# Reviewing an antibody Fv against a GLPGLI family protein

## The starting design

The target is a GLPGLI family protein from Flavobacteriaceae; the sequence used may be one domain of it. The binder is an antibody Fv, made of a heavy variable domain (VH) and a light variable domain (VL). Everything below, structures and outcomes alike, was computed; no assay was run, and whether any of these designs really binds is unknown.

Target sequence: MKYLFSLATILLTMNILSAQDSIKTYKIESRTFEIEKKYQVNEISIKSNSTYINTLYKVYEKSQIANYKNLTPSIKENGTFRKKGDFYFLKPYNQNFEMGCYKITAKKMVYYYDWHDKIKKGAIFRRIKQ

Starting design: VH: EVQLVQSGAEVKKPGASVKVSCKASGYDFDDDNNHWVRQAPGQGLEWMGRIDLDFDVINYAQKFQGRVTMTRDTSISTAYMELSRLRSDDTAVYYCAREAFTYWGQGTLVTVSS VL: QSVLTQPPSVSEAPRQRVTISCSGSSSSFGPIHVHWYQQLPGKAPKLLIYYNNKRPAGVSDRFSGSKSGTSASLAISGLQSEDEADYYCAAFLYLMRLVVFGGGTKLTVL

The predicted pose of the binder on its target:
């Protein structure tokens, strides 16, 4: 009985630490479809615990892109992901359906979409340092 | 005043190509996003794609992939859309648009008939 | 299939209010934003509403937009004969960088 209780406590703490051990962040800079805030920076952070953070910054001037991290995000979205083959499917916590399909490598995160029952390559996010 | 002025109407035979131009004036157009949308007679709006060279982005709608080429000449503030291997169901008015479709050209009628 | 569905036509009397619906059939429709365009006969389209419910400068407050779940609506109050036009909803598929137009709705003011 004594060793079983102690082992359960150790296993719980190891699971917590394992769930937080790495983050990979990918970025894309692009034009928006807005009238005023014409430029955007989108960061997606992928965590080893199968969660993600998607952060979007929108700005009025292209020059503001260089210092986007000093700005308040327009959107900050959290969720989980699952894998199927080479694809990652992102699901926001506040949704009942998945919102993104990606291939993720050490250097790139590539968006894929379904258009008329064909999978098409979309936006390319590039790895950045934290 | 912002204006998008498109090239004039064209009549083409099946199998030919057409290149429509869209010249912008009246604001800073060098860094802007350019869309192309078409509308067949009596039909709805159909997005063809966009070009934004500042971010190395060209996105074509799947239907036009392999037949459409979108380019820009920033020295004369002009965007181009070329559609190849034309067929009769490509008969439409072709519009250019910029930003979030805030500015639209007047449209260019392209008629494909034998 | 990412299709935005609009009724083909609507009609209403002058000075009344009409709504035009836009329904998504894609699983991605819920988190996207809807925009509305007016196309007068023989004219290029004109932006009426962006990001669900925002009006650009110069658009009358008789036009309003809303979105709930996978459905969006354009409302036009105080109908005038000049409002006879085709109305299109559009969605910008943010992560896919695609633009999708609805099939359009012809408004007749009787």
């Amino acid at each position: 009985m004594k060793y079983l209780f102690s082992l359960a406590t150790i296993l719980l703490t190891m699971n917590i630490l394992s769930a937080q051990d790495s983050i990979k962040t990918y970025k894309i800079e692009s034009r928006t479809f807005e009238i005023e805030k014409k430029y955007q920076v989108n960061e997606i952070s992928i965590k080893s615990n199968s969660t993600y953070i998607n952060t979007l910054y929108k700005v009025y001037e292209k020059s503001q892109i260089a210092n986007y991290k000093n700005l308040t995000p327009s959107i900050k979205e959290n969720g989980t992901f699952r894998k199927k083959g080479d694809f990652y499917f992102l699901k926001p916590y506040n949704q009942n359906f998945e919102m993104g399909c990606y291939k993720i490598t050490a250097k790139k995160m590539v968006y894929y979409y379904d258009w008329h029952d064909k999978i098409k390559k979309g936006a390319i996010f590039r790895r950045i340092k934290q | 005043e912002v204006q998008l002025v498109q090239s004039g109407a064209e009549v083409k035979k099946p199998g030919a190509s057409v290149k429509v131009s869209c010249k912008a004036s009246g604001y800073d157009f060098d860094d802007d996003n350019n869309h192309w949308v078409r509308q067949a007679p009596g039909q709805g709006l159909e997005w063809m794609g966009r070009i934004d060279l500042d971010f190395d982005v060209i996105n074509y709608a799947q239907k036009f992939q392999g037949r459409v080429t979108m380019t820009r000449d920033t020295s004369i503030s002009t965007a181009y859309m070329e559609l190849s291997r034309l067929r009769s169901d490509d008969t439409a008015v072709y519009y250019c648009a910029r930003e979030a479709f805030t500015y639209w050209g007047q449209g260019t009628l392209v008629t494909v008939s034998s | 299939q990412s299709v935005l569905t609009q009724p083909p036509s609507v009609s209403e009397a002058p000075r009344q209010r009409v709504t035009i619906s836009c329904s998504g059939s894609s699983s991605s429709f819920g988190p996207i934003h809807v925009h509305w365009y007016q196309q007068l006969p023989g004219k290029a389209p004109k932006l009426l509403i962006y990001y669900n419910n925002k009006r650009p400068a110069g658009v009358s407050d008789r036009f309003s937009g809303s979105k709930s779940g996978t459905s969006a609506s354009l409302a036009i109050s105080g109908l005038q004969s000049e409002d006879e036009a085709d109305y299109y909803c559009a969605a910008f598929l943010y992560l896919m960088r695609l633009v999708v137009f609805g099939g359009g709705t012809k408004l007749t003011v009787l």

Residues are numbered sequentially along each chain as shown, so the numbers will not match standard antibody schemes. Target residues are always labelled as such.

The model could not place the starting design on the target with any assurance. Its loops were rich in acidic and aromatic side chains, but which of them met the target could not be said. Each mutant below carried one mutation and was compared with the incumbent, the best design up to that point.

## The first heavy-chain loop

The first mutation was VH Asp32→Asn, in the first heavy-chain loop. It replaced a negatively charged side chain with a neutral one of nearly the same size, in a run of three aspartates. With no dependable starting pose, the old residue's contacts were unknown. The mutation was predicted to be strongly helpful, and the mutant became the incumbent. The model now gave a usable pose, yet VH Asn32 itself only grazed target Arg31. Easing the crowd of negative charge in the loop may have helped, but the contacts do not explain so large a gain.

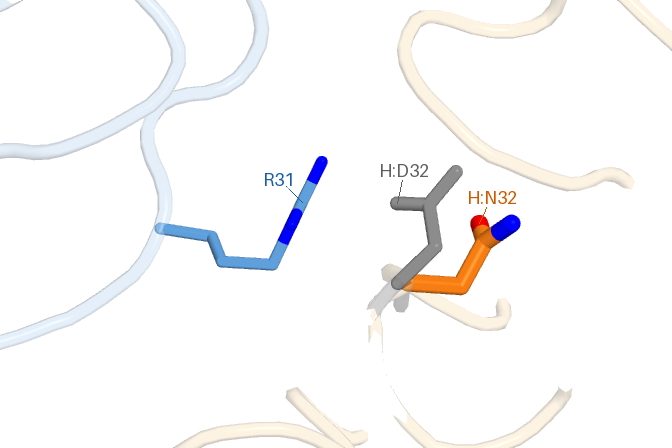
VH Asp32→Asn near target Arg31, with the old side chain in gray, the new one in orange and the target in blue. These views use one predicted model apiece and draw its polar contacts as dashes; some don't hold up in repeat predictions, and the text doesn't count them.

The next mutation, VH Asn33→Arg, fell on the neighbouring residue. VH Asn33 packed against target Arg31, and its side chain hydrogen-bonded to the backbone of target Thr32. The change was predicted to be strongly harmful, and the incumbent stood. The new arginine formed salt bridges with target Asp114 and Asp117, and the whole pose shifted. VH Asp31 lost its salt bridge with target Arg31 and its hydrogen bond to target Tyr39, while VH Arg50 lost its hydrogen bond to the backbone of target Arg31. The added positive charge probably favoured the acidic residues at the expense of the original site.

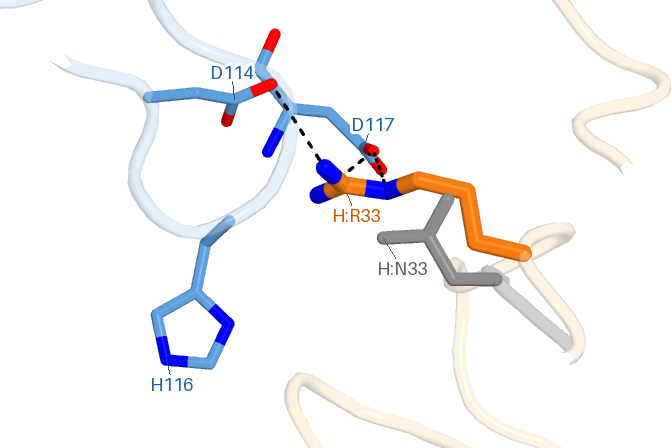
VH Asn33→Arg with target Asp114, His116 and Asp117, the old binder laid onto the new pose.

## The third light-chain loop

Attention moved to the third light-chain loop and VL Phe92→Lys. The phenylalanine packed against target Phe33, one aromatic ring against another. Lysine there was predicted to be strongly harmful, so the incumbent was kept. The lysine still lay against target Phe33, but the pose moved. Contacts made by VH disappeared: the hydrogen bond from Asp31 to target Tyr39, the packing of Val57 on target Ile28, and the backbone hydrogen bond from Tyr60 to target Tyr113. A charged side chain is likely a poorer partner for a nonpolar ring.

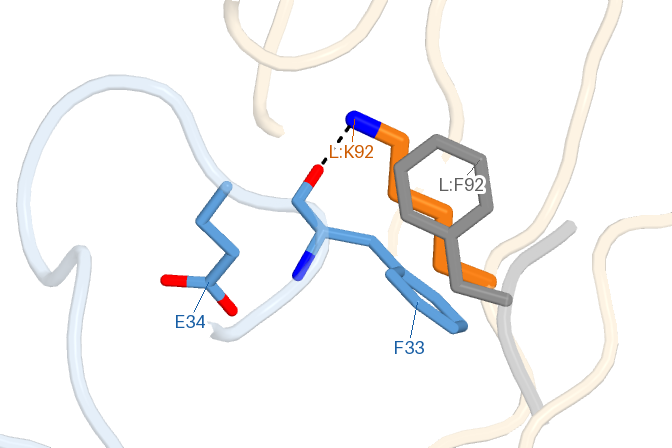
VL Phe92→Lys with target Phe33 and Glu34.

In the same loop, VL Leu95→Phe exchanged a medium-sized nonpolar side chain for a larger aromatic one. VL Leu95 had packed on target Ile75 and Glu77. This mutant was predicted to be plainly harmful, and the incumbent was unchanged. The phenylalanine kept both contacts and added target Asn54 and Leu56. Elsewhere, the backbone hydrogen bond from VH Tyr60 to target Tyr113 was lost, as was the packing of VL Tyr94 on target Thr32. The extra bulk may have fitted only by disturbing its surroundings.

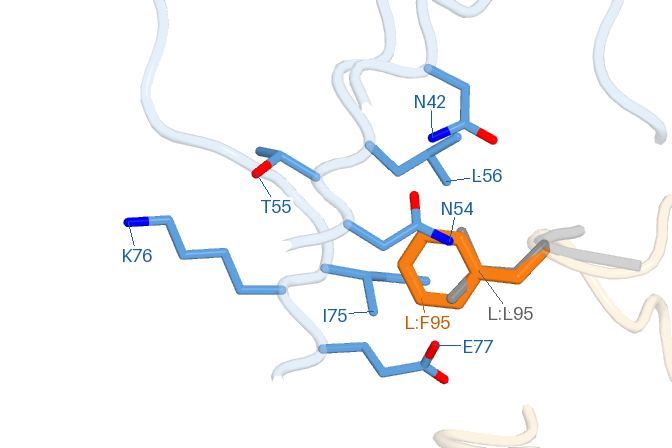
VL Leu95→Phe with target Asn54, Leu56, Ile75 and Glu77 among the residues drawn.

## The second heavy-chain loop

VH Phe55→Arg changed the second heavy-chain loop. VH Phe55 packed across a broad patch of the target: Glu29, Ser30, Arg31, Tyr39, Lys62 and Ile65. Its replacement by arginine was predicted to be strongly harmful, and the incumbent remained. The mutant had no dependable pose, so no new contacts can be described. The likely cost was the broad aromatic surface that had covered this patch.

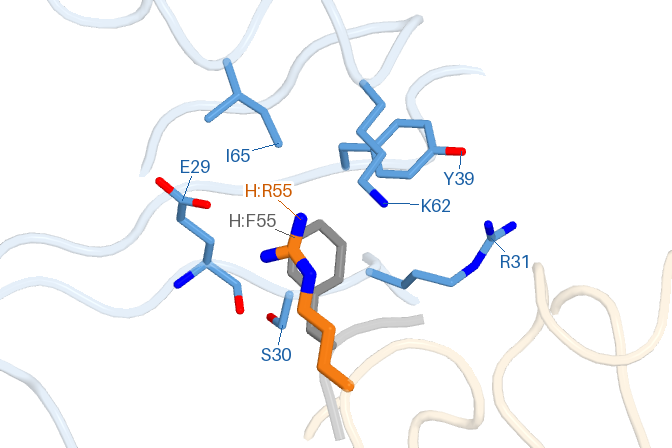
VH Phe55→Arg with target Glu29, Ser30, Arg31, Tyr39, Lys62 and Ile65, the mutant laid onto the earlier pose.

## Back to the third light-chain loop

VL Leu98→Pro lay near the end of the loop. The leucine made only slight contact with target Phe33. Proline was predicted to be plainly harmful here, and the incumbent held. The new residue actually packed more fully on target Phe33, and VH Ala100 and VL Phe92 gained packing on target Ile35 and Glu34 respectively. Against that, VL Tyr94 lost its packing on target Thr32 and Phe33 and its hydrogen bond to target Glu34. Losing those tyrosine contacts may have outweighed the gains.

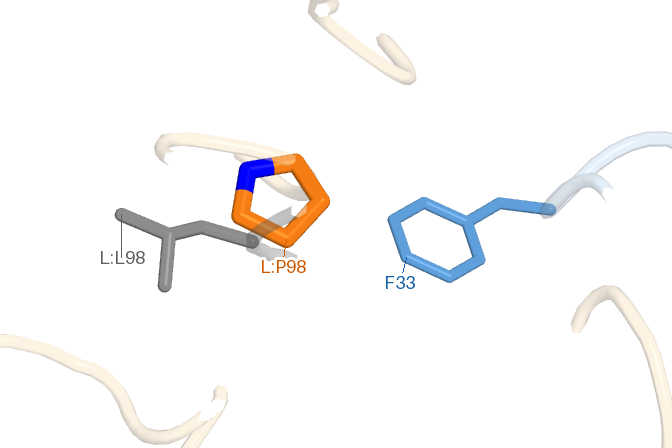
VL Leu98→Pro with target Phe33.

VL Met96→Arg put a long, positively charged side chain where a long nonpolar one had been. VL Met96 packed on target Met99. The mutation was predicted to be helpful, by a plain margin, and this mutant became the incumbent. VL Arg96 kept the packing on target Met99 and added a salt bridge with target Glu77, though VL Tyr94 lost its packing on target Thr32. Opposite charges meeting, with the old contact retained, is the probable reason.

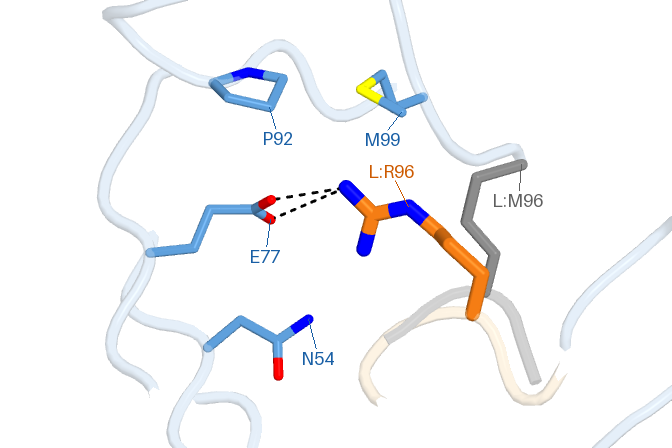
VL Met96→Arg with target Asn54, Glu77, Pro92 and Met99.

## The first light-chain loop

VL Ser26→His exchanged a small polar side chain for a larger ring in the first light-chain loop. The serine had no steady contact with the target. The mutation was predicted to be harmless, with no clear change either way, and the incumbent was retained. VL His26 just reached target Phe97, apparently too slight a contact to matter.

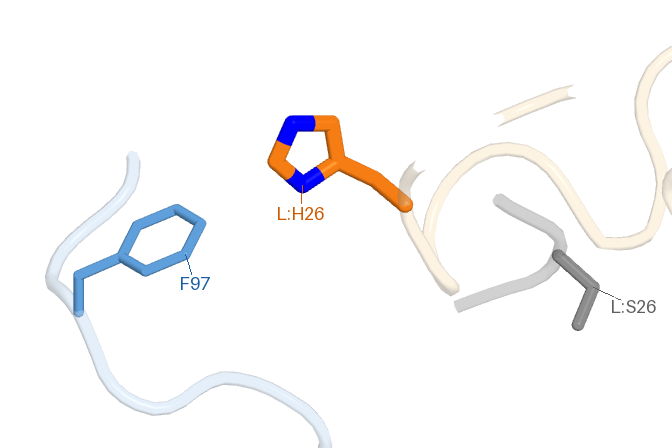
VL Ser26→His with target Phe97, the old binder laid onto the new pose.

## The far end of the light-chain loop

At VL Arg97→Leu, a charged side chain gave way to a nonpolar one. VL Arg97 hydrogen-bonded to target Asn42 and packed on target Phe125. Here too the change was predicted to be harmless, and the incumbent kept its arginine. The leucine packed on target Phe33 instead. VH Gln65 gained a hydrogen bond to the backbone of target Ile119, while VH Arg50 lost one to the backbone of target Arg31 and VL Tyr94 lost its packing on target Lys58. Nonpolar packing may have made up for the lost polar contact.

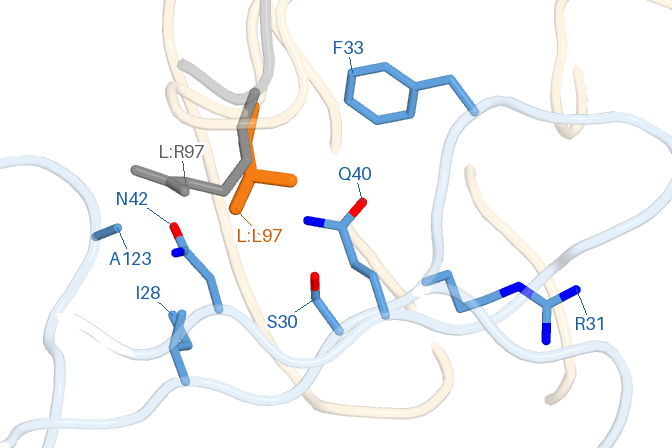
VL Arg97→Leu with target Phe33, Asn42 and Ala123 among the residues drawn.

## The third heavy-chain loop

VH Glu99→Arg reversed a charge in the short third heavy-chain loop. VH Glu99 formed salt bridges with target Arg31 and Lys38. Its reversal was predicted to be strongly harmful, leaving the incumbent in place. VH Arg99 only brushed target Ile35. VH Asp52 and Ala100 gained packing, but the salt bridge from VH Asp54 to target Lys62 was lost, along with the packing of VH Phe55 on target Arg31 and of VH Thr102 on target Ile35. A positive side chain facing target Arg31 and Lys38 would be expected to repel them.

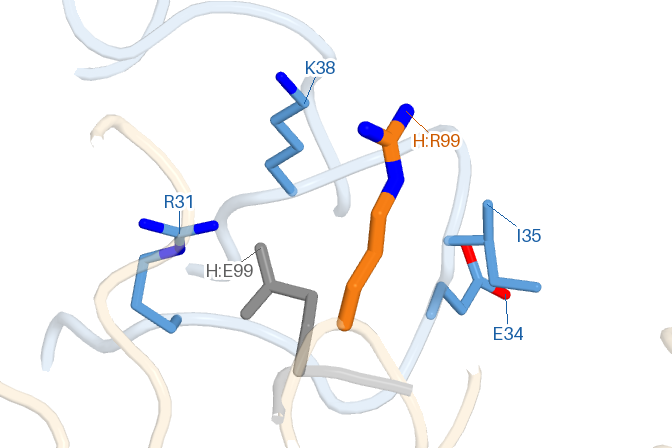
VH Glu99→Arg with target Arg31, Glu34, Ile35 and Lys38.

## The second heavy-chain loop again

VH Asn59→Leu replaced a polar side chain that made only light contact with target Tyr113 and Ala123. Slight as that contact was, the change was predicted to be strongly harmful, and the incumbent stayed. The mutant had no dependable pose, and the old contacts do not explain the size of the loss.

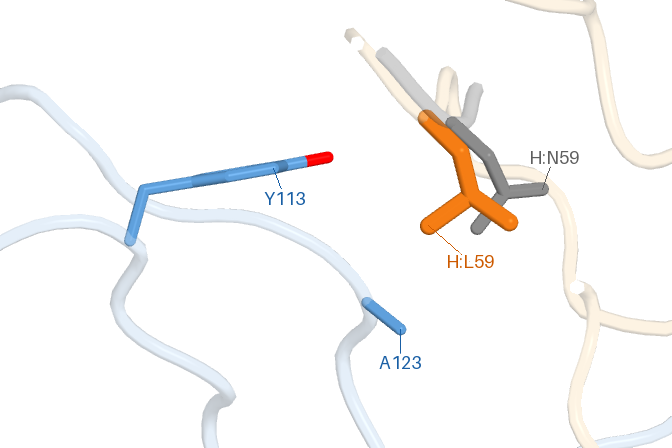
VH Asn59→Leu with target Tyr113 and Ala123, the mutant laid onto the earlier pose.

VH Phe55→Asn returned to the phenylalanine that covered target Glu29, Ser30, Arg31, Tyr39, Lys62 and Ile65, this time with a small, neutral, polar replacement. It was predicted to be strongly harmful, so the incumbent was not replaced. Again no dependable pose emerged. Since uncharged asparagine fared as badly as arginine, charge alone cannot be the explanation; loss of the large aromatic side chain fits both results.

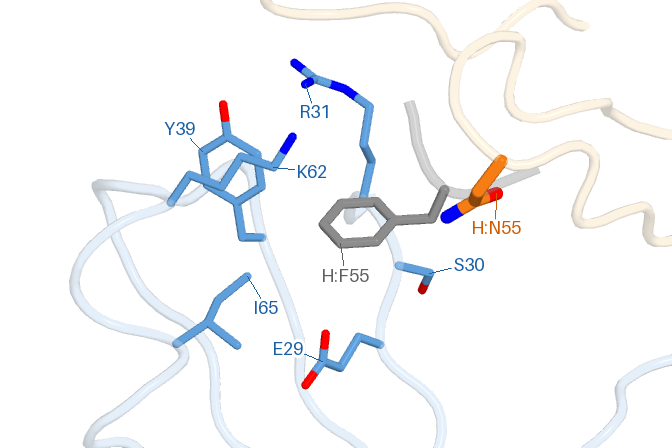
VH Phe55→Asn with target Glu29, Ser30, Arg31, Tyr39, Lys62 and Ile65, the mutant laid onto the earlier pose.

## The centre of the third light-chain loop

VL Leu95→Ala trimmed the leucine that now packed on target Leu56, Ile75 and Glu77. The smaller side chain was predicted to be strongly harmful, and the incumbent was kept. VL Ala95 made only faint contact with target Asn54, Ile75 and Glu77. VL Tyr50 and Tyr94 gained packing, but VH Tyr60 lost its backbone hydrogen bond to target Tyr113 and VH Gln65 its packing on target Lys120. Alanine was probably too small to fill the space.

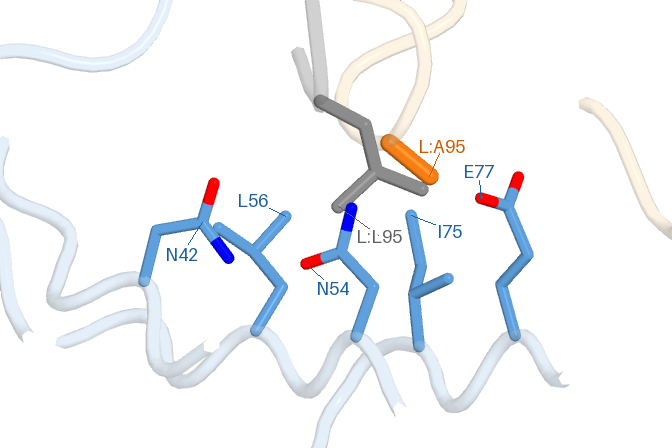
VL Leu95→Ala with target Asn42, Asn54, Leu56, Ile75 and Glu77.

VL Phe92→Pro revisited the residue packed on target Phe33, now with a compact nonpolar replacement. It was predicted to be helpful, again plainly, and the mutant became the incumbent. VL Pro92 still packed on target Phe33. VL Tyr50 gained packing on target Glu36 and VL Arg97 a hydrogen bond to target Tyr102, while VH Glu99 lost its salt bridge with target Lys38 and two packing contacts went elsewhere. Proline stayed nonpolar, unlike lysine, which may be why it was tolerated; why it surpassed phenylalanine is not clear from the contacts.

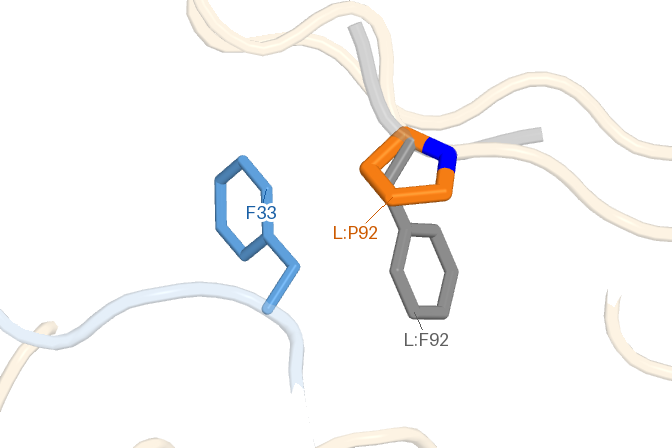
VL Phe92→Pro with target Phe33.

VL Leu95→Ser put a small polar side chain at the leucine, which in this incumbent packed on target Asn54, Ile75 and Glu77. Serine was predicted to be strongly harmful, and the incumbent stood. It scarcely met target Glu77 and Met99. The salt bridge between VL Arg96 and target Glu77 was lost, as was the packing of VL Arg97 on target Ala123, although VH Glu99 regained its salt bridge with target Lys38. Serine likely offered too little nonpolar surface.

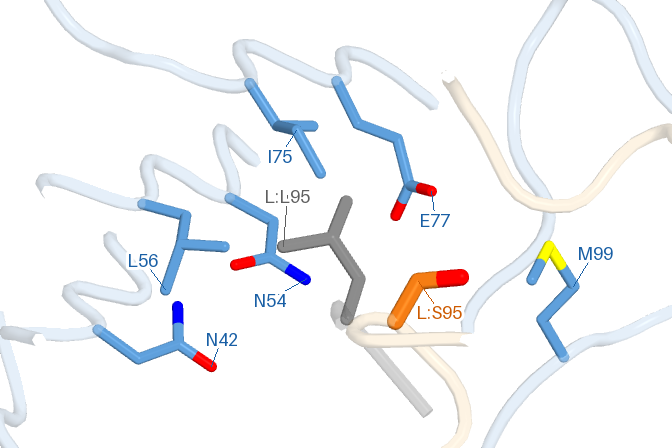
VL Leu95→Ser with target Asn54, Leu56, Ile75, Glu77 and Met99 among the residues drawn.

## The best design

The overall best was the last incumbent, carrying VH Asp32→Asn and VL Met96→Arg/Phe92→Pro. It was predicted to be far better than the start, with a confidently modelled interface.

Final design: VH: EVQLVQSGAEVKKPGASVKVSCKASGYDFDDNNNHWVRQAPGQGLEWMGRIDLDFDVINYAQKFQGRVTMTRDTSISTAYMELSRLRSDDTAVYYCAREAFTYWGQGTLVTVSS VL: QSVLTQPPSVSEAPRQRVTISCSGSSSSFGPIHVHWYQQLPGKAPKLLIYYNNKRPAGVSDRFSGSKSGTSASLAISGLQSEDEADYYCAAPLYLRRLVVFGGGTKLTVL

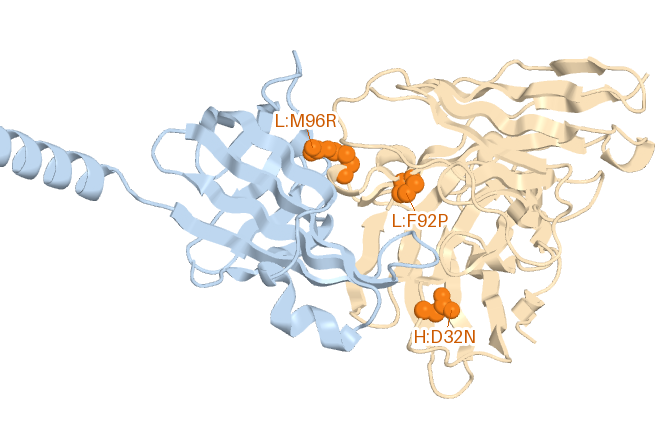
The whole final complex, target in pale blue and binder in pale orange, with the side chains that differ from the start as orange spheres.

## What this target wants from a binder

The predictions favor acidic VH side chains around target Arg31 and Lys62. In the final model, VH Asp31, Asp54 and Glu99 all formed salt bridges with target Arg31, and Asp54 also reached Lys62. Only Glu99 was tested, and reversing its charge was strongly harmful. Acid is not wanted everywhere, though: neutral asparagine was far better at VH 32, for reasons the contacts leave open.

VH 55 favors a large aromatic side chain; arginine and asparagine both failed there. VH Asn33 and Asn59 are best left alone on present evidence, though each was tested with only one replacement.

On the light chain, VL 95 favors leucine: phenylalanine was worse, and alanine and serine much worse. VL 96 favors a long, positive side chain that can pair with target Glu77 while resting on Met99. VL 92, against target Phe33, favors a nonpolar residue, with proline ahead of phenylalanine and lysine to be avoided. VL 98 favors leucine over proline. VL 26 and 97 appear more forgiving, each on the strength of a single replacement.